Substitutions in a minibinder against a bacterial phosphotyrosine phosphatase domain

The starting design was a helical minibinder of 83 residues that sat with its fourth helix against the loops of a bacterial phosphotyrosine protein phosphatase I domain-containing protein. Nothing was measured in the lab: both the structures and the verdict on each substitution were computed.

Target: MPNILFVCLGNICRSPAAEAYFRHHVQERDLDHAFCIDSAGTGGWHAGEPADARMRSAAQQRGVEISSHARQIASSDADADLIVVMDKANHKDVTDLPWVEPSRVRCLLEFHPETARTEVPDPYYDGTEAFDLVLDLVDTATCALLDYLQERELV

Starting binder: QSLSEEDFEKVRRALRENFGIDLEEPENAQAFEYVLSRLEQNKKFQSISSRERLSMFHALLEGYLLAGEGREEYLESFLERNQ

A model of the two together, with the target as the first chain:
Amino acid sequence: MPNILFVCLGNICRSPAAEAYFRHHVQERDLDHAFCIDSAGTGGWHAGEPADARMRSAAQQRGVEISSHARQIASSDADADLIVVMDKANHKDVTDLPWVEPSRVRCLLEFHPETARTEVPDPYYDGTEAFDLVLDLVDTATCALLDYLQERELV
Amino acid sequence: QSLSEEDFEKVRRALRENFGIDLEEPENAQAFEYVLSRLEQNKKFQSISSRERLSMFHALLEGYLLAGEGREEYLESFLERNQ
């Protein structure tokens, strides 16, 4: 059972959205028993908090519930088969952890089939459009990630 | 190394827009400087990137200002959790 971990800085906006959308796509294909899905932050200062209310509201308008609570990435996450990060700073912070196998760390937008963007932008300081942009990117990229994983894991 | 005035302006705008908190008011400006000085002494804060410092500072300042009478207890708990 593949263990997939989505990671951003605070675990309140981008990685909760990625986790929720990946879970949504998995459930739509009746594959929810095939994956362990979680998210975490490189920083710990939001630990215990729900996802950002703006991100939760924007996702809910699209029929996707974000119910996660923030936590910091920890050595128990060494069991992750794939760690999916949102930007290059996340990638550096995760690969600098001594217990992380760097070959298991991928940027989410590597899987996005259309965008020229290489990073999911941090929407925290921006308006409503920034949250919708993140959700558009995450929706498409996690759907493509699931396609990628099915081709490799189920074949 | 240090957080920029542009970074601080992002925090000021977010607190004003989301909570109606004006950091130009003297007591809020005092809290801003106090929280920053406490974080600059924190070992975790000293060891992380500028982007992470901004995130940590914003989180602590917001919680401190919203905690009211419990703000010093909140600050000490936050710093203890983030060593």
């Amino acid at each position: 059972m593949p263990n997939i971990l989505f990671v951003c800085l605070g675990n309140i906006c981008r990685s909760p959205a990625a986790e929720a959308y990946f879970r949504h796509h998995v459930q739509e294909r009746d594959l929810d028993h095939a994956f362990c899905i979680d998210s975490a932050g490189t920083g710990g200062w939001h630990a215990g908090e729900p996802a950002d209310a703006r991100m939760r509201s924007a996702a809910q308008q699209r029929g996707v519930e974000i119910s996660s609570h923030a936590r910091q990435i920890a050595s128990s996450d060494a069991d992750a088969d794939l760690i999916v990060v949102m930007d290059k700073a996340n990638h550096k912070d995760v690969t600098d952890l001594p217990w992380v196998e760097p070959s298991r760390v991928r940027c989410l937008l590597e899987f996005h089939p259309e965008t020229a963007r290489t990073e999911v932008p941090d929407p925290y300081y921006d308006g409503t459009e920034a949250f919708d942009l993140v959700l558009d990117l995450v929706d498409t990229a996690t759907c493509a990630l699931l396609d990628y994983l099915q081709e490799r894991e189920l074949v | 190394q240090s957080l920029s005035e542009e970074d601080f302006e992002k925090v000021r705008r977010a607190l004003r827009e989301n909570f109606g908190i004006d950091l130009e008011e003297p007591e809020n400006a005092q809290a801003f400087e106090y929280v920053l000085s406490r974080l600059e002494q924190n070992k975790k804060f000293q060891s992380i990137s500028s982007r992470e410092r901004l995130s940590m500072f914003h989180a602590l300042l917001e919680g401190y200002l919203l905690a009211g009478e419990g703000r010093e207890e909140y600050l000490e708990s936050f710093l203890e959790r983030n060593q």

The binder leaned on two aromatic patches. Its E52, S55, M56 and A59 on helix 4, F78 on helix 5, and loop residues I48 and N82 gathered around target W45, with E52 and S55 also reaching target L9. Binder K10 and A14 on helix 1, with L54 and H58 on helix 4, lay against target Y125. Each mutant was made from the template, meaning the best design up to that point.

Mutant 1. R51H/L54W changed two positions on helix 4. Binder R51 had formed a salt bridge with target D87 while lying near the like charge of target R14, and L54 had rested on target Y125. Our model estimated that the pair greatly diminished binding. No reliable pose emerged, so the loss of charge and the added bulk remained equally plausible causes.

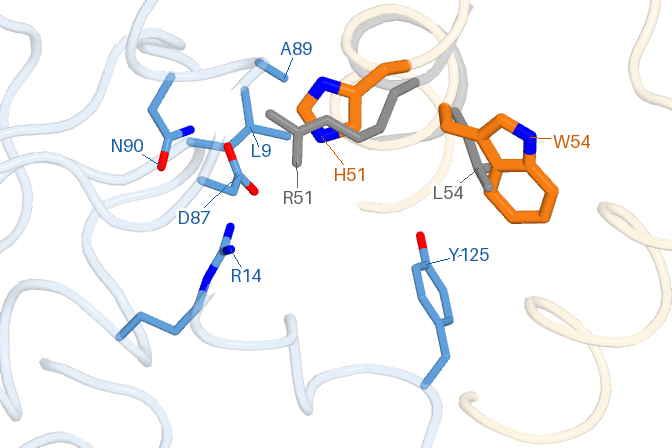
R51H/L54W near target R14, D87 and Y125, with old side chains gray, new ones orange and target residues blue. The close-ups each come from a single predicted structure, whose polar contacts are dashed; the text follows the consensus of the predictions, so the two can differ.

Mutant 2. S55H replaced a small helix 4 residue that touched target L9 and hydrogen bonded to target W45. It appeared detrimental to predicted binding. The histidine kept those contacts and reached target Y124 and Y125, adding a backbone hydrogen bond with the latter, but binder I48 and E52 came away from W45. The larger ring probably made its contacts at its neighbours' expense.

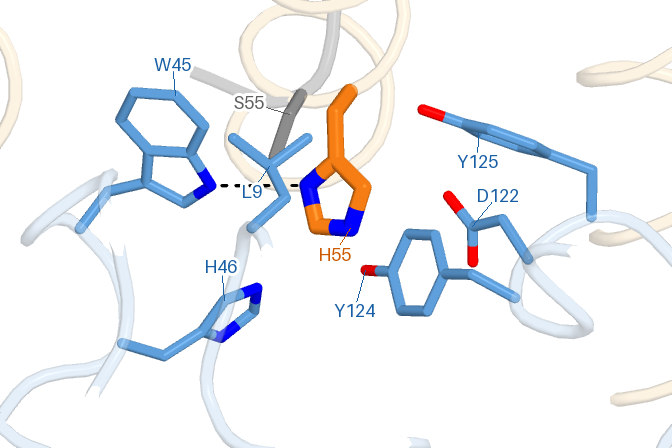
S55H among target L9, W45, Y124 and Y125.

Mutant 3. M56I altered a helix 4 methionine that lay against target W45. The predicted outcome was a large loss of affinity, and the binder could not be placed with confidence. Both residues are hydrophobic, so shape was the likely problem: methionine can bend around an indole ring, whereas isoleucine branches close to the backbone.

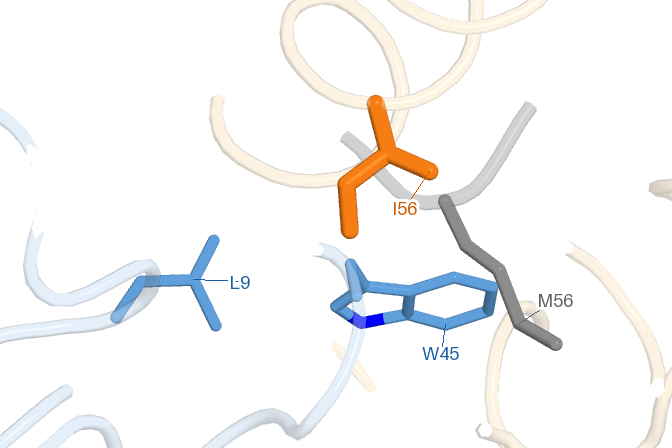
M56I beside target L9 and W45.

Mutant 4. K10D/R51M reversed the charge of the helix 1 lysine resting on target Y125 and removed the arginine paired with target D87. The computed effect on binding was strongly negative. The pose was too uncertain to read. Aspartate lacks the long aliphatic stem that lysine can lay on a ring, and methionine cannot form a salt bridge, so either could have contributed.

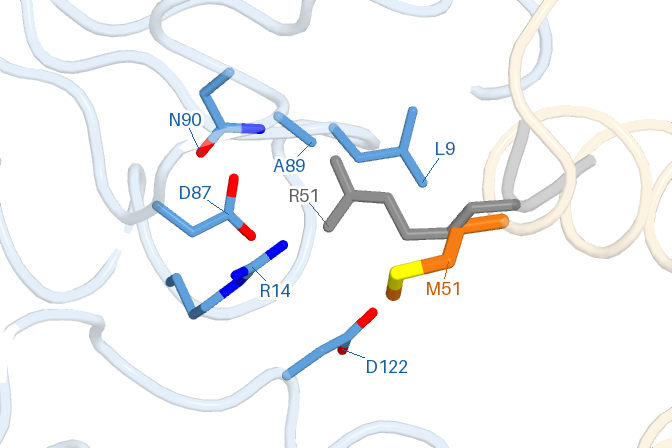
R51M with target R14, D87 and neighbouring residues.

Mutant 5. R13Y/E52L changed a helix 1 arginine that only grazed target Y125, and a helix 4 glutamate that lay on target L9 and W45, close to the like charge of D93. Predicted affinity stood below that of the template, with no dependable pose to explain why. Removing the acid near D93 was not enough, at least in this combination.

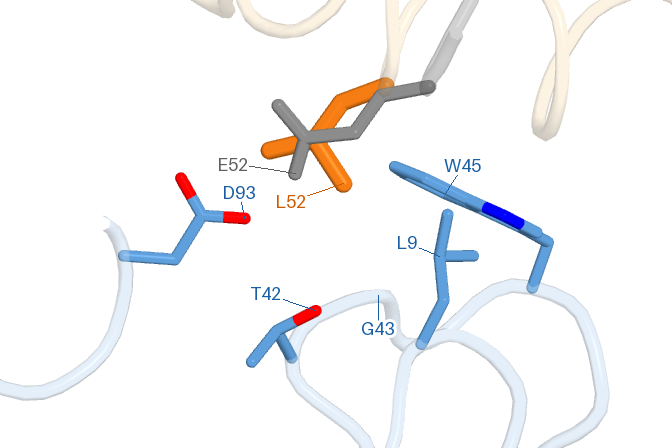
E52L near target L9, W45 and D93.

Mutant 6. N18Q/E52Q lengthened a helix 1 residue at the fringe of target R54 and put an amide in place of the glutamate near target D93. With these substitutions, binding was expected to go up, and the mutant became the template. Binder Q52 stayed on target L9 and W45 and now hydrogen bonded to D93, while Q18 only brushed target R54 and Y124. Turning a repulsion into a hydrogen bond seemed the likeliest explanation, although neither substitution was tested alone.

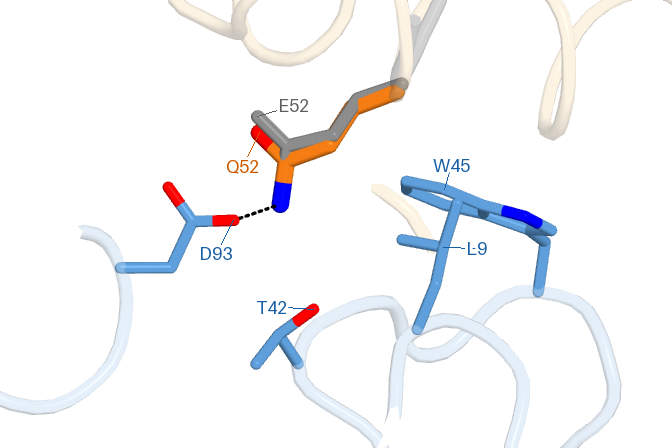
E52Q with target L9, T42, W45 and D93.

Mutant 7. Q18L/Q52L made both new glutamines hydrophobic, the first having skimmed target R54 and Y124 and the second having bonded to target D93. The model estimated a steep fall in binding. Binder L18 settled against R54, and L52 still met target L9 and W45, but the D93 hydrogen bond was gone and binder N82 left W45. Both mutants carrying L52 had fared poorly, suggesting that D93 needed a polar partner, though each carried another substitution.

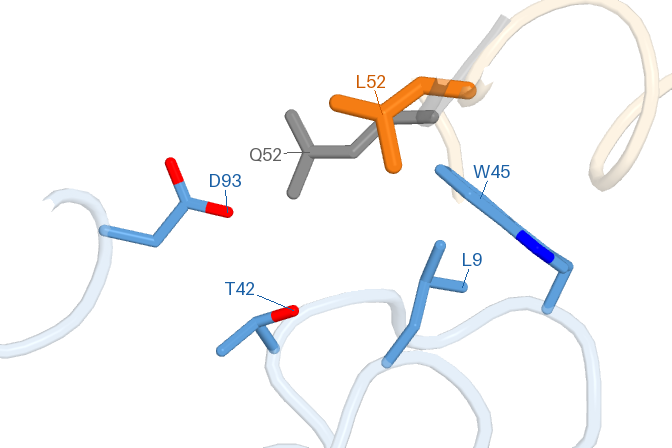
Q52L beside target L9, W45 and D93.

Mutant 8. S55T/N82Y enlarged two residues in contact with target W45, the hydrogen-bonding serine and an asparagine in the binder's terminal loop. The pair appeared highly detrimental to modelled binding and gave no trustworthy pose. Threonine keeps a hydroxyl, but its extra methyl group, or the tyrosine ring, may have crowded the tryptophan.

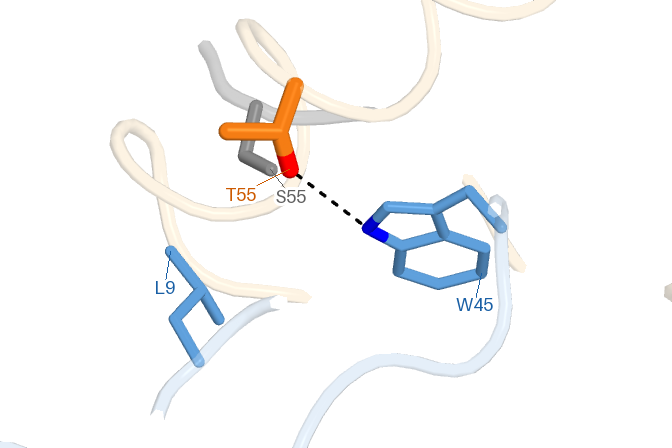
S55T next to target L9 and W45.

Mutant 9. S55V/M56I put beta-branched residues at adjacent helix 4 positions, both of which had touched target W45. The prediction was a large loss of affinity, without a well-defined pose. Valine cannot make the serine's side-chain hydrogen bond, but M56I alone had already been very damaging, so the valine's share was unknown.

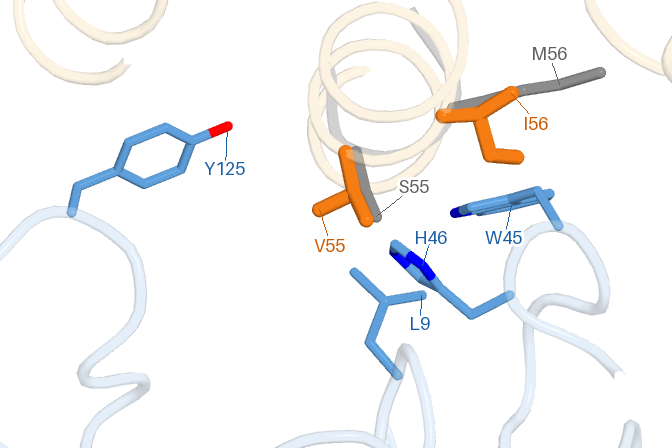
S55V/M56I laid onto the earlier design's pose, with target L9, W45, H46 and Y125.

Mutant 10. A14S/R51V changed the helix 1 alanine against target Y125 and the arginine that bridged to target D87 and, in this template, touched target A89. The predicted effect on binding was about neutral, and the template was kept. Binder S14 made only glancing contact with target Y124 and Y125, as did V51 with target L9, and binder H58 lost its hydrogen bond to Y125. These thinner contacts did not explain the tolerance, though relief of the repulsion from target R14 may have compensated.

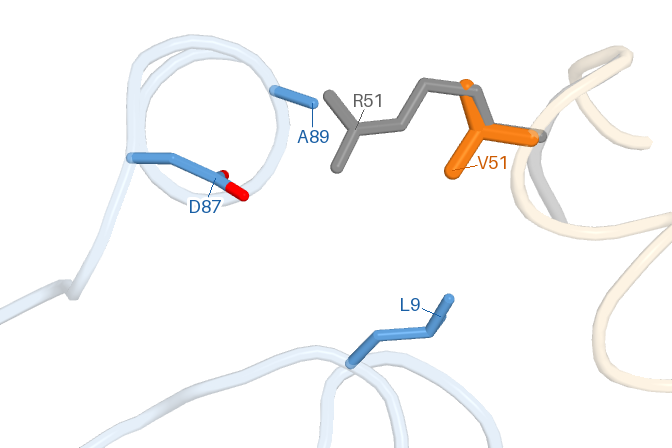
R51V near target L9, D87 and A89.

Mutant 11. L54Y/N82V altered both patches, since binder L54 had rested on target Y125 and N82 on target W45. Computed affinity stood far below that of the template, and no convincing pose was found. As with L54W, an aromatic residue here may have been too bulky, but both came with a second substitution.

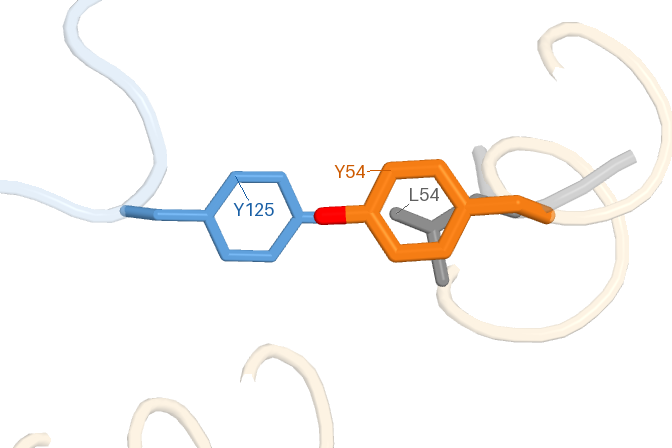
L54Y beside target Y125.

Mutant 12. H58D replaced the helix 4 histidine that lay against target Y124 and Y125 and hydrogen bonded to Y125. With this substitution, binding was predicted to rise, and it was carried forward. The aspartate kept the packing and hydrogen bond with Y125, although it did not pack against Y124 in this model. A carboxylate is a strong acceptor, so a better hydrogen bond may have outweighed the smaller surface.

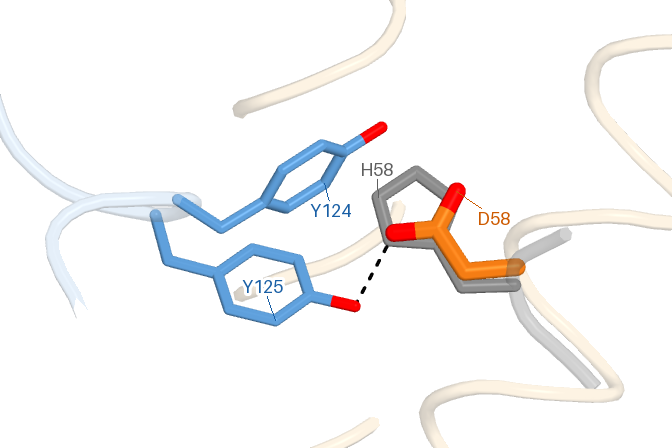
H58D with target Y124 and Y125.

Mutant 13. R13I removed a helix 1 arginine that, in the new template, hydrogen bonded to the backbone of target Y125. Our model estimated that it diminished binding. The isoleucine made no consistent contact with the target, presumably because it had neither the reach nor the donor groups of arginine.

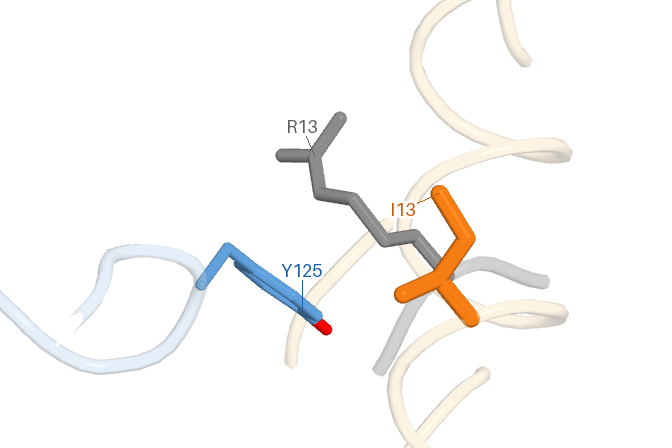
R13I near target Y125.

Mutant 14. R51Q/F78W neutralised the arginine paired with target D87 and enlarged the helix 5 phenylalanine lying on target W45. The combination appeared severely detrimental to predicted binding. Binder Q51 touched target L9 in place of the salt bridge, and W78 remained on W45. Since an earlier template had tolerated losing that bridge, the larger ring was also suspect, but the two effects could not be separated.

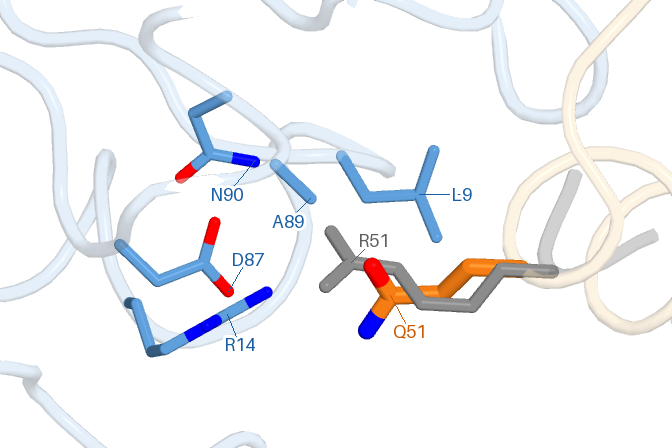
R51Q among target L9, R14 and D87.

Mutant 15. A14S/Q52K revisited the alanine on target Y125 and put a positive charge at binder position 52, where glutamine still touched target L9 and W45 but no longer bonded to D93. The predicted outcome was a gain of affinity, and both substitutions entered the template. Binder S14 stayed against Y125, while K52 kept the packing and formed a salt bridge with D93. Binder R51 also switched from target D87 to D93. Lysine plausibly suited the site by laying its stem on the hydrophobic residues and offering its charge to the acid, though a contribution from S14 could not be excluded.

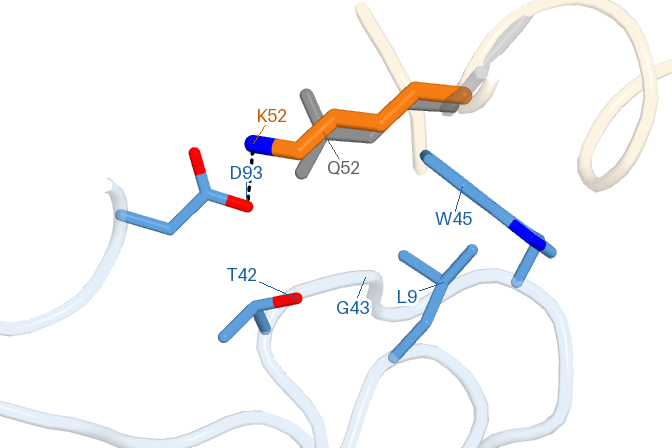
Q52K with target L9, W45 and D93.

Mutant 16. I48V/D58F shortened a loop residue on target W45 and replaced the aspartate that now touched target Y124 as well as bonding to Y125. Modelled affinity stood far below that of the template. Binder F58 contacted both tyrosines but made no hydrogen bond, V48 had no stable contact, and binder A59 came off W45. Damage to both patches at once probably accounted for the size of the drop.

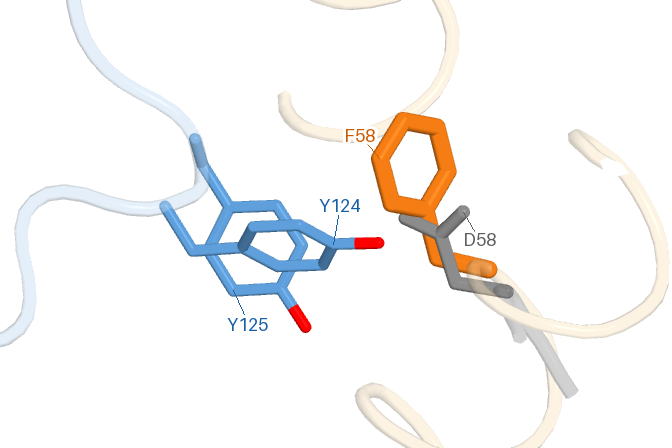
D58F beside target Y124 and Y125.

Mutant 17. R51I removed the arginine that now bridged to target D93 while still lying near target R14. With this substitution, binding was expected to go down, and the template stood. The isoleucine found no lasting partner on the target. This suggested that the salt bridge was worth more than the nearby repulsion cost in this template, even though an earlier one had accepted valine alongside A14S.

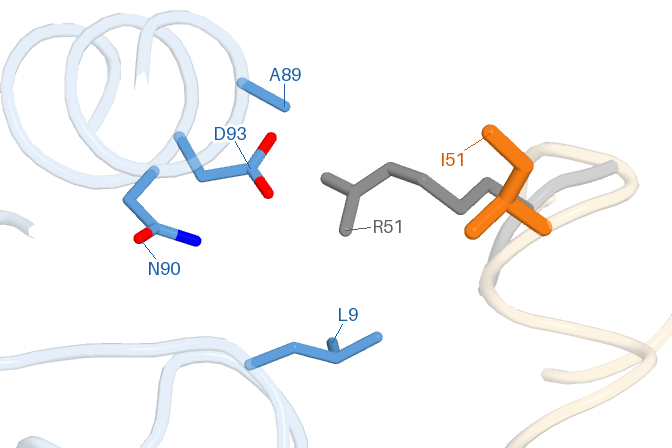
R51I near target L9, A89, N90 and D93.

The best design overall was mutant 15, which carried A14S/N18Q/E52K/H58D relative to the start. It was predicted to bind far better than the starting design, with a confidently modelled interface.

Final binder: QSLSEEDFEKVRRSLREQFGIDLEEPENAQAFEYVLSRLEQNKKFQSISSRKRLSMFDALLEGYLLAGEGREEYLESFLERNQ

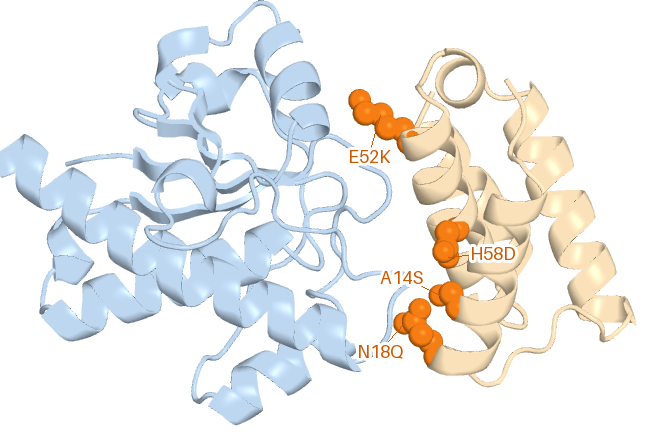
The whole final complex, with the target pale blue, the binder pale orange and side chains that differ from the start as orange spheres.

Around target W45 and L9, the predictions favored keeping the original close fit: a small hydrogen-bonding serine at binder position 55 and a flexible methionine at 56, supported by I48, A59, F78 and N82. Beside target D93, they favored a long side chain with a polar or positive tip at binder position 52, with lysine in the best design and R51 sharing the same acid.

At target Y124 and Y125, they favored a compact acceptor, aspartate, at binder position 58 and a long donor, arginine, at 13. Binder K10, S14 and L54 supplied packing on Y125, while Q18 and E62 hydrogen bonded to Y124 in the final model.

The clearest things to avoid, each predicted from a single substitution, were histidine at binder position 55 and isoleucine at 13, 51 or 56. Paired substitutions argued less directly against leucine at 52 and aromatic replacements at 54, 58, 78 or 82. Overall, the predictions favored well-matched charges and hydrogen bonds around the existing aromatic contacts over added hydrophobic bulk.